Target, a bacterial peptidyl-prolyl cis-trans isomerase: MGKAIQFEDLRPGNGPTAERGHTVTIRYTGFLNRGDKFQENITATFRLGSREVIPGLAYGVEGMRVGGLRRVRVGPHLAYGAAGVPGLIPPNAVLIFEVELLETEEP

Starting binder, a nanobody numbered sequentially along its chain: QVQLQESGGGLVQAGGSLRLSCKASGITLGINTTTWYRQAPGKERELVALIASSGKIKTVDSVKGRFTISRDNVQNTVYLEMNNLKPEDTAVYYCNAVNLREGLAYWGQGTQVTVSS

The two are predicted to dock like this:
């Protein structure tokens, strides 16, 4: 039972910082804790702090700088919980995201 | 069951136009990021344009001003209108839909676009 979220900058980035309220564009690859990829090189745009993403991923993106690459480890209660995602994410899964921040835009 | 079905590809002369469609069933595109990607032979898949759930649009510089992404929520369809096509636009075009809250991501099977000189 480690921390609910852990992250590590693989590349810190040198552009603008993602903050709550910004619209961010990320590219991510998602892994199950065992290492199996469940999604690879997916681009998404969302408002940071909205309910458009699971909390663990949102927390992991907050504070990234554009051009950065961050590994985010998310416990199940900040991800998909006991329900998981049928056919894709097992119940109570810890997830690993490798996230590149491509853009951040102020409101 | 979720399906994304692309259509509208084909062979066109340089300078011509095509309109690609990505029709979804089993998911609602208006609550997802929907993205057109393309992949030419021997190259990596690249993002072309996306439309966020909010309606925010991003378009890559190489096609800016020539390609327009849009969404019709009634028809549950995302479009890519491609104008002034060039041979370098030749690729298989893929539709992708992502919902980061529900953990869902889906791909269509792709539609070939070939632009002849």
């Amino acid at each position: 039972m480690g921390k609910a979220i852990q992250f590590e900058d693989l590349r810190p980035g040198n552009g603008p910082t993602a903050e709550r309220g910004h619209t961010v564009t990320i590219r991510y690859t998602g892994f199950l804790n065992r290492g199996d990829k469940f999604q690879e090189n997916i681009t998404a745009t969302f408002r940071l702090g909205s309910r458009e993403v699971i909390p663990g991923l949102a927390y992991g993106v907050e504070g990234m700088r554009v051009g950065g690459l961050r590994r985010v480890r998310v416990g199940p209660h900040l991800a998909y919980g006991a329900a998981g995602v049928p056919g894709l994410i097992p119940p109570n899964a810890v997830l690993i995201f490798e996230v590149e921040l491509l853009e951040t835009e102020e409101p | 069951q979720v399906q994304l079905q692309e259509s509208g590809g084909g062979l066109v002369q340089a300078g011509g136009s095509l309109r690609l469609s990505c029709k979804a069933s089993g998911i609602t595109l208006g609550i997802n990021t929907t993205t057109w990607y393309r992949q030419a032979p021997g190259k990596e898949r690249e993002l072309v344009a996306l439309i966020a759930s909010s309606g925010k649009i991003k378009t890559v510089d190489s096609v800016k001003g020539r390609f327009t992404i849009s969404r019709d929520n009634v028809q549950n369809t995302v479009y890519l209108e491609m104008n002034n096509l060039k041979p370098e636009d030749t690729a298989v075009y893929y539709c992708n839909a992502v919902n980061l809250r529900e953990g869902l991501a889906y791909w269509g099977q792709g539609t070939q676009v070939t632009v002849s000189s």

The site combined an exposed stretch of strand, running through target T43, A44 and T45, with a largely hydrophobic pocket lined by Y28, F46, V53 and L57. The binder's CDR2 and framework lay against the strand and reached the target's acidic E103 and E105, while CDR3 occupied the pocket. All structures and binding effects here are model predictions, and experiments might show otherwise.

Computationally, the binder carrying T33I+L104E bound far less favorably than the starting design. In CDR1, T33 had rested on target A44 and hydrogen-bonded to the backbone of T45, while L104 in CDR3 only grazed target V85. The mutant could not be placed reliably. Losing the threonine hydroxyl may have mattered, but the added charge could also have been responsible.

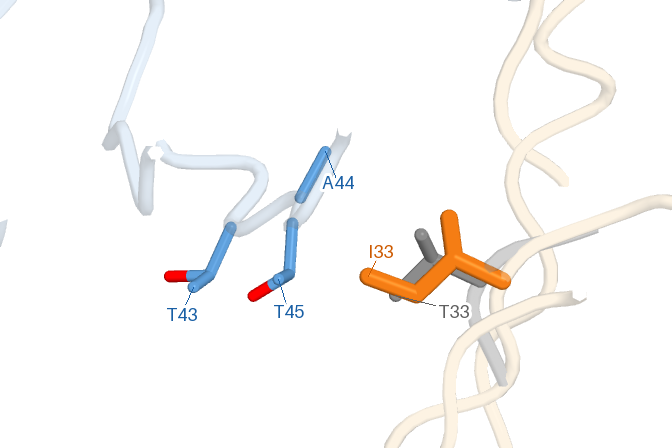
T33I near target T43, A44 and T45, overlaid on the earlier pose, with the old side chain gray, the new one orange and target residues blue. These views use one predicted model apiece and draw its polar contacts as dashes; the text goes by what most predictions agree on, which may be fewer bonds.

Incorporating R101V was predicted to reduce affinity sharply. This CDR3 arginine had lain against target E52 and shared a backbone hydrogen bond with it, despite sitting near the like charge of target R51. Valine removed that possible repulsion, yet no dependable binding mode emerged, suggesting that arginine contributed more than it cost.

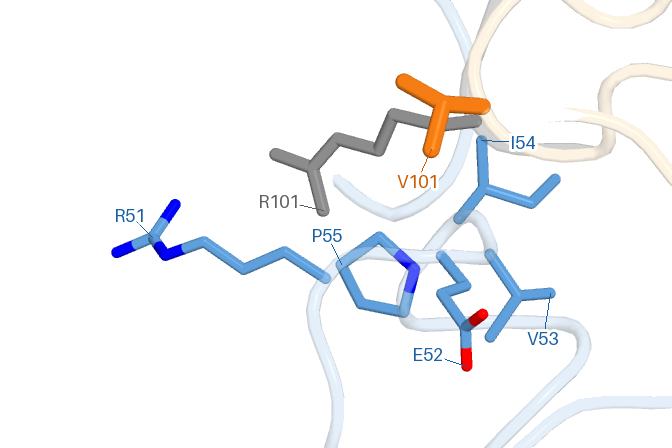
R101V beside target R51, E52 and V53.

The L50V variant's predicted affinity sank below that of the starting design. Both side chains touched target T43 from CDR2, so the contacts did not explain the loss. The shorter valine may have covered the strand less snugly.

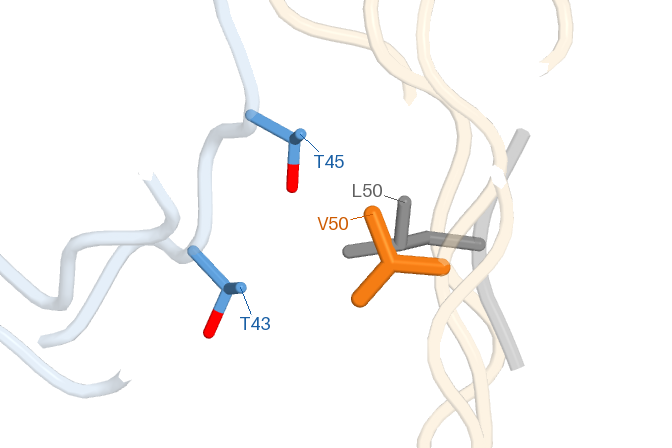
L50V with target T43 and T45.

In the model, the binder carrying L100I+R101V bound much less favorably than the starting design. L100 had filled the pocket from CDR3, against target Y28, A44, F46 and V53, with its backbone hydrogen-bonded to Y80. The mutant's placement was uncertain. Since R101V alone had done the same, this said little about isoleucine at 100.

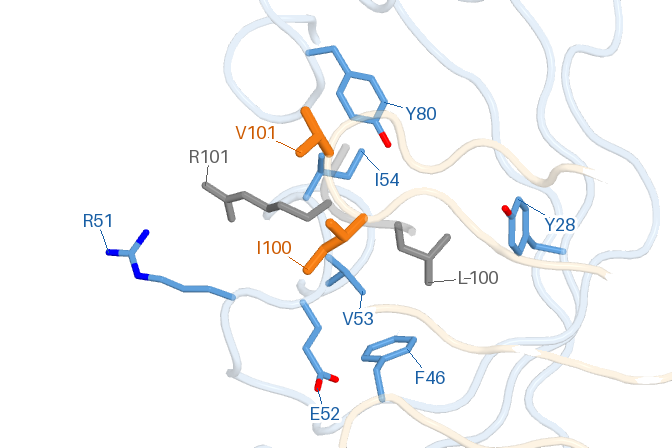
L100I+R101V overlaid on the earlier pose, with target Y28, F46, E52 and V53.

Introducing T33I+V98A+A105D was expected to weaken binding greatly, and it left no trustworthy pose. Besides removing the T33 hydroxyl again, it trimmed the CDR3 valine that leaned on target I42 and put a charge where A105 had met target Q39. Any of these could have disturbed the fit.

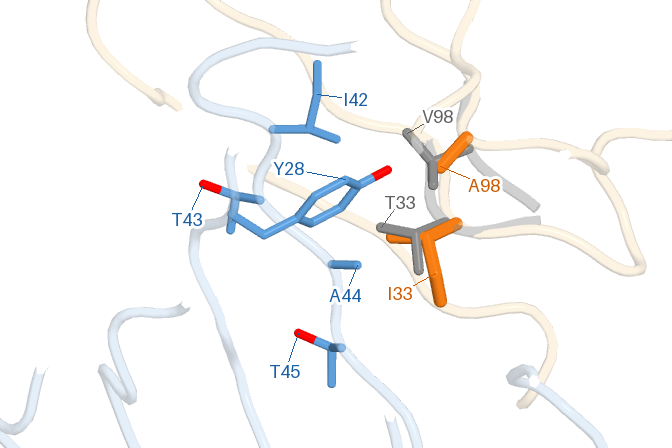
T33I and V98A overlaid on the earlier pose, with target I42, A44 and T45.

The T33G+L50Y+G103W variant's computed affinity fell far below that of the starting design. Y50 hydrogen-bonded to target T25 and E103. In CDR3, W103 traded glycine's backbone bond to target Y80 for bonds to Y28 and Q39, and pushed in among Y28, F46, V53, I54 and L57. However, G33 let go of the strand, L100 lost target Y28 and V98 lost target I42. The tryptophan may have competed with L100 for the pocket, though its effect was not isolated.

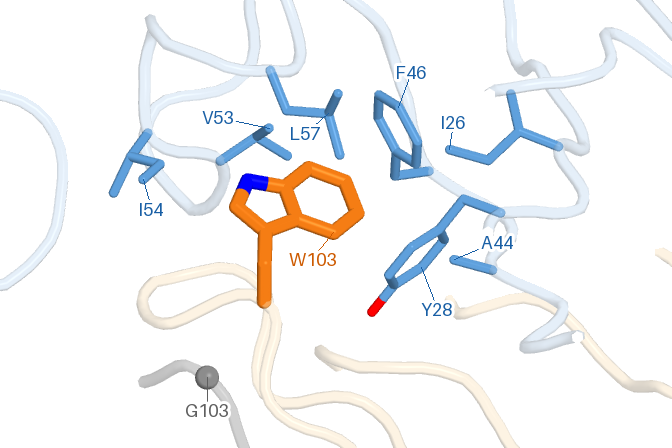
G103W with target Y28, F46, V53, I54 and L57.

Computationally, the binder carrying T35S bound more favorably than the starting design, and it became the best design so far. This CDR1 position only brushed target T43, before and after. Dropping a methyl group while keeping the hydroxyl may have eased local packing, but the contacts offered no explanation.

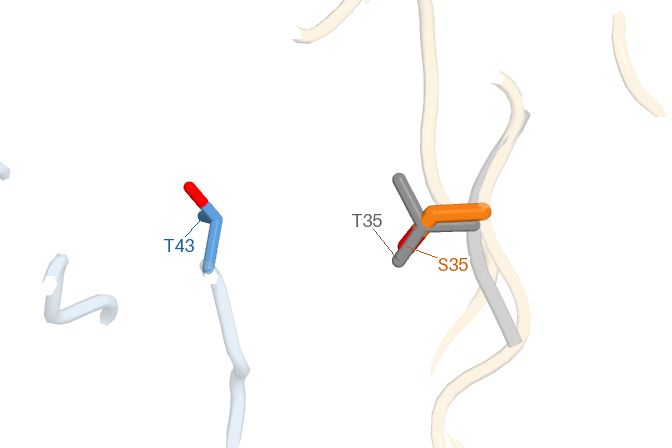
T35S beside target T43.

Incorporating G103Q into the T35S design was predicted to reduce affinity. The glycine backbone there had hydrogen-bonded to target Q39 and Y80, whereas glutamine made no lasting contact. Binder L104 picked up target L88 and A105 picked up I42, but L50 left T43 and R101 left R51. The added side chain seemed to have shifted the loop.

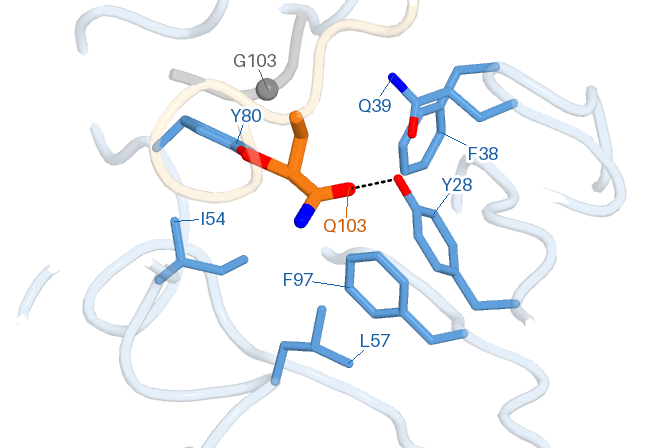
G103Q with target Y28, Q39 and Y80.

The R101F variant's predicted affinity dropped far below that of the best design so far. Phenylalanine kept the backbone bond to target E52 and the packing against R51 and E52, and it added V53, so the contacts did not account for the drop. Together with R101V, this suggested that a hydrophobic side chain was a poor replacement for a flexible, charged one beside target E52.

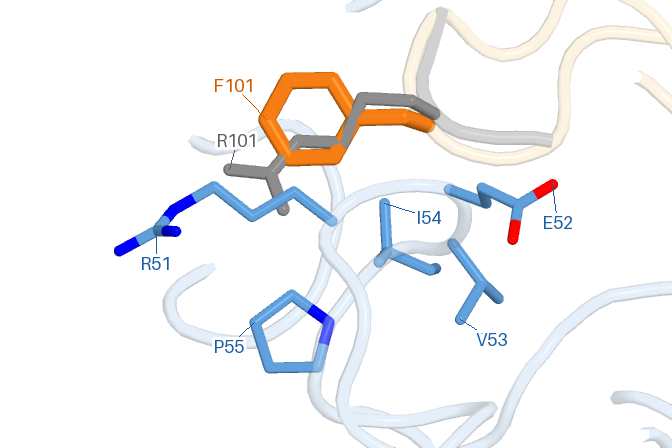
R101F with target R51, E52 and V53.

As modelled, the binder carrying K58R+N99I+L100Y bound far less favorably than the best design so far. In CDR2, R58 kept lysine's salt bridge to target E103, added one to E105 and hydrogen-bonded to T25 and T45. I99 lost a faint touch on target E52. Y100 met target A44, E52 and V53, but gave up leucine's hold on Y28, F46 and L57. Poorer pocket filling plausibly outweighed the new polar contacts, although the substitutions were not separated.

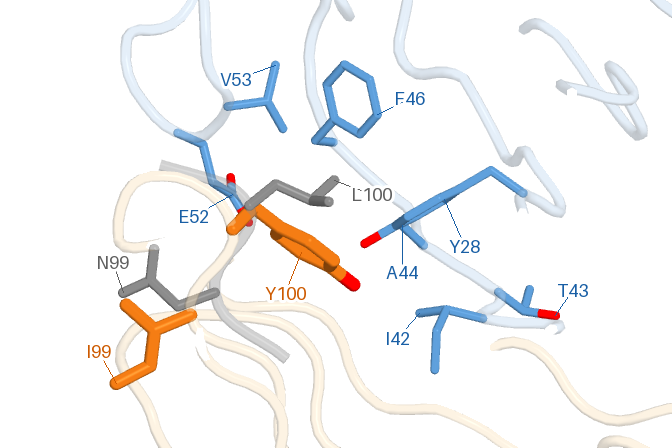
L100Y and N99I with target Y28, A44, F46, E52 and V53.

Introducing S53N+V98A+L104Q was expected to lower affinity substantially. N53 in CDR2 preserved serine's hydrogen bond to target E52, and Q104, like leucine, only skimmed target Q39 and V85. A98 nearly lost target I42, while R101 came off target R51 and A105 off Q39. CDR3 appeared to have loosened, with no single substitution clearly responsible.

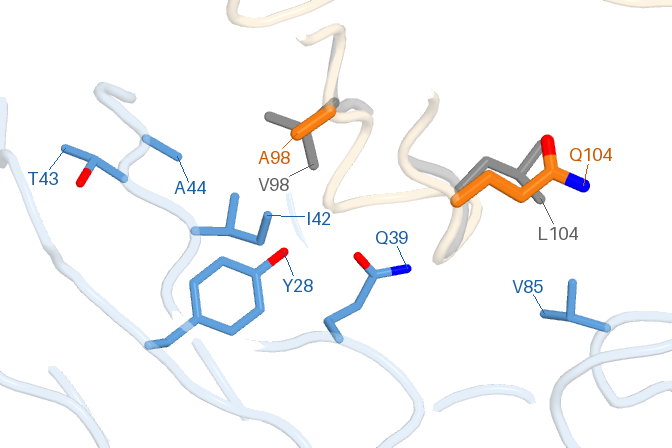
V98A and L104Q with target Q39, I42 and V85.

The A52V variant's computed affinity sank below that of the best design so far. Valine still sat on target T45, but neighboring S53 lost its hydrogen bond to target E52, and A105 and W107 came away from target Q39 and I42. Extra bulk at this CDR2 position probably nudged the whole binder out of register.

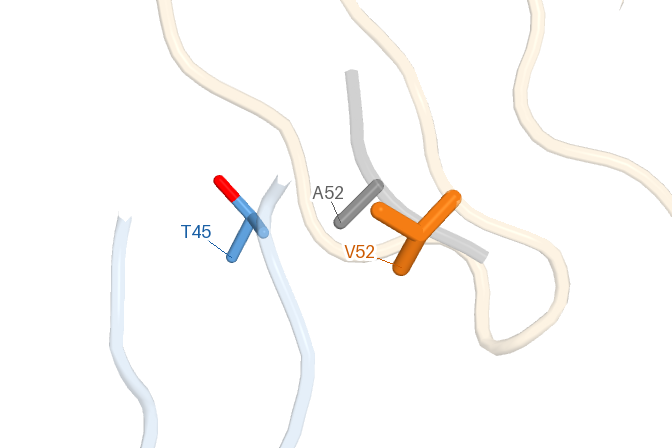
A52V against target T45.

Computationally, the binder carrying L100Q+A105V bound comparably to the best design so far and was not kept. Q100 still lay against target Y28, V53 and L57, and exchanged packing on A44 and F46 for hydrogen bonds to Y80 and the I54 backbone. V105 reached target I42 as well as Q39, while W107 lost I42 and G103 lost its bond to Y80. The pocket apparently accepted a polar group that found partners, though V105 may have compensated.

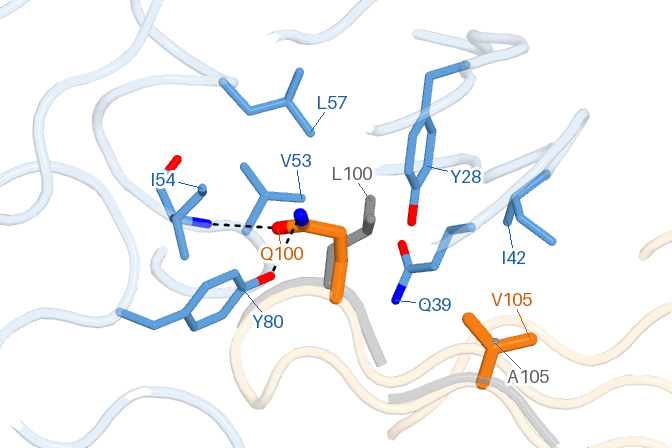
L100Q+A105V with target Y28, Q39, I42, I54 and Y80.

Incorporating G103I was predicted to reduce affinity. Isoleucine retained the backbone bonds to target Q39 and Y80 and added packing on F38, I54, Y80 and F97, while R101 lost target R51. The richer contacts did not explain the decline. As every replacement here had fared worse, the loop may have needed glycine's small size or backbone freedom.

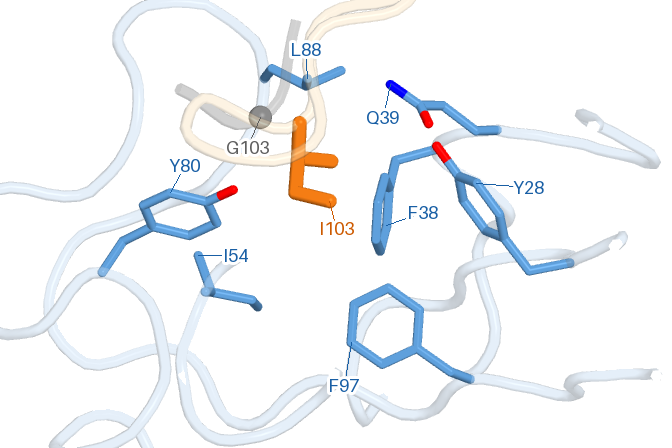
G103I with target F38, I54, Y80 and F97.

The K58Y+V98S variant's predicted affinity rose above that of the best design so far, and both substitutions were carried forward with T35S. Y58 gave up the salt bridge to target E103 and lay across T25, L102 and E103, while L50 gained target A44. S98 lost target I42, and the contacts of A52 with T45, S53 with E52 and L100 with F46 also lapsed. The ring's broad coverage of the sheet was the likelier benefit, but it was not tested alone.

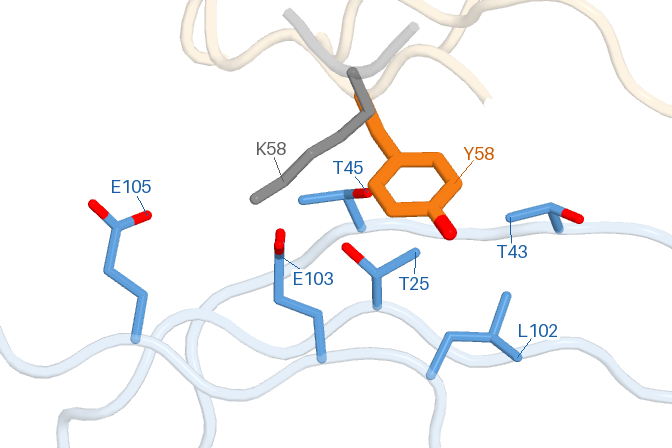
K58Y with target T25, L102 and E103.

In the model, the binder carrying L50S+S53K bound less favorably than this new best design. L50 had covered target T43 and A44, whereas serine only grazed T25, T43 and T45. K53, like the serine before it, hardly met target E52 and formed no salt bridge. T33 regained its hold on the strand and framework Y37 bonded to the backbone of target N41, without making up the difference. As with L50V, shortening residue 50 was a plausible cause.

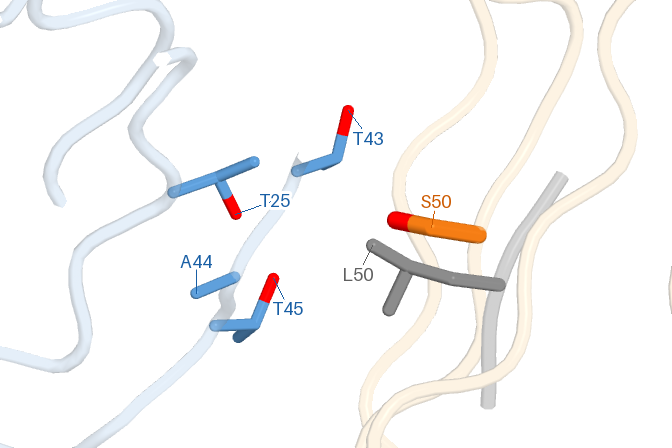
L50S with target T25, T43, A44 and T45.

Introducing L100G+G103T was expected to cut affinity severely. It removed the leucine side chain seated against target Y28, V53 and L57, and added a branched residue where glycine had lightly touched target Y80, V85 and L88. No reliable arrangement was found, consistent with an emptied pocket, a constrained loop or both.

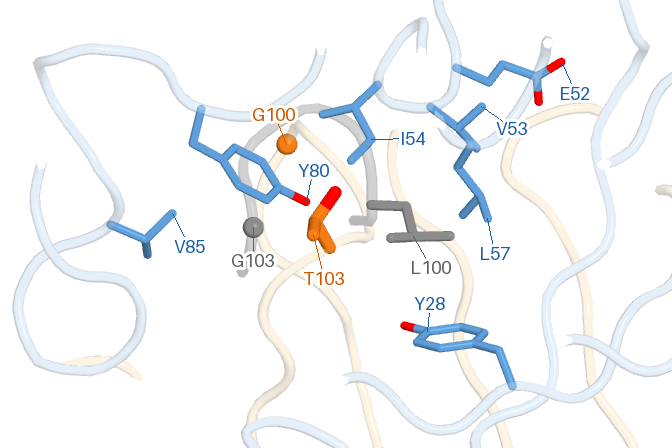
L100G+G103T overlaid on the earlier pose, with target Y28, V53, L57 and Y80.

The N32R+S98V+L104Q variant's computed affinity climbed above that of the best design so far, and all three substitutions were kept. Restoring V98 recovered the contact with target I42. Q104 rested on target V85 and hydrogen-bonded to the P86 backbone, where leucine had made no stable contact. Position 32 in CDR1 stayed clear of the target, while T33 and A52 settled back onto the strand. Credit could not be divided. L104Q had earlier appeared in a much poorer mutant, so any benefit may have depended on its surroundings.

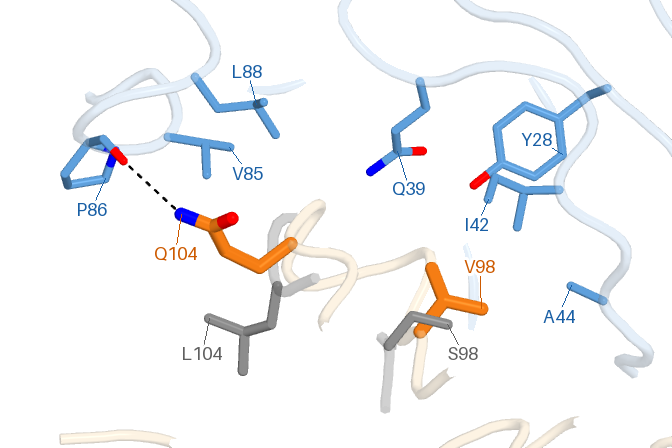
L104Q and S98V with target I42, V85 and P86.

Computationally, the binder carrying L100I bound comparably to the best design so far, and leucine was retained. Isoleucine touched the same target residues, Y28, A44, F46, V53 and L57, and kept the backbone bond to Y80. The backbone bond to target I54 disappeared, while R101 gained packing there. The pocket seemed to tolerate either branching pattern, which pointed to R101V as the main problem in the earlier L100I+R101V mutant.

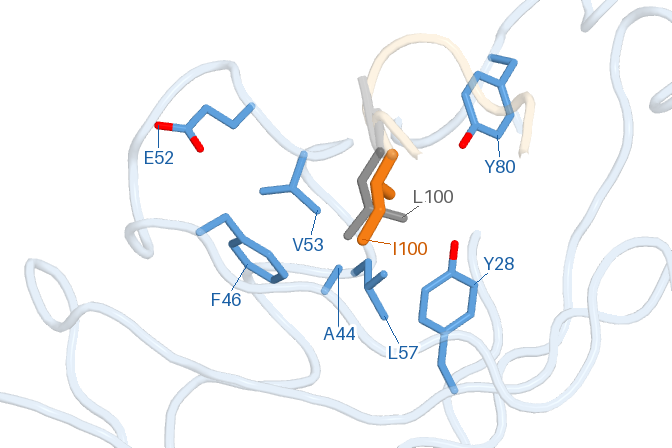
L100I with target Y28, A44, F46, V53 and L57.

The best design overall carried N32R+T35S+K58Y+L104Q, with position 98 back at its original valine. It was predicted to bind far better than the start, through a confidently modelled interface.

Final binder: QVQLQESGGGLVQAGGSLRLSCKASGITLGIRTTSWYRQAPGKERELVALIASSGKIYTVDSVKGRFTISRDNVQNTVYLEMNNLKPEDTAVYYCNAVNLREGQAYWGQGTQVTVSS

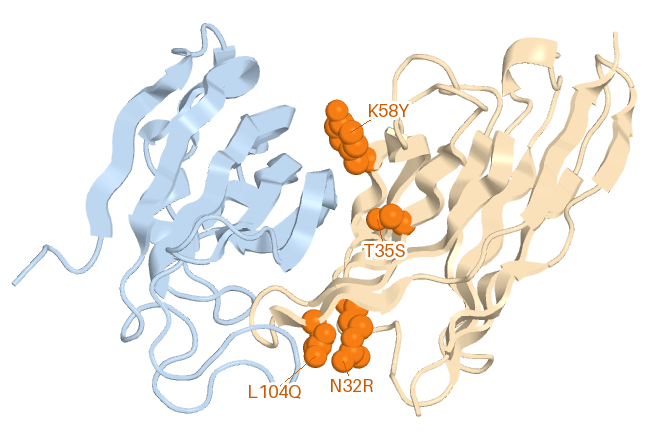
The final complex, with the target pale blue, the binder pale orange and the side chains that differ from the start as orange spheres.

For this target, the predictions favored a binder that filled the pocket with a medium-sized side chain at position 100. Leucine and isoleucine served equally, and glutamine held level alongside A105V, whereas mutants with glycine or tyrosine there did badly. The surrounding loop was less forgiving. It favored arginine at 101 beside target E52, despite the nearby R51, and glycine at 103. Valine at 98 against target I42 and glutamine at 104 reaching the P86 backbone belonged to the best combination, although serine at 98 had also appeared in an improved mutant.

Along the strand from target T43 to T45, the predictions favored leucine at binder position 50, a small alanine at 52 and serine over threonine at 35. Threonine at 33 was worth keeping for its bond to the target backbone, though it was never changed alone. Tyrosine at 58 suited the surface formed by target T25, L102 and E103, with K56 supplying salt bridges to E103 and E105. Framework Y37, L47 and W107 completed the interface but went untested.

The changes to avoid were hydrophobic replacements at 101, added side chains at 103, more bulk at 52 and a shorter residue at 50. Extra contacts alone were a poor guide, since several mutants gained them and still lost predicted affinity.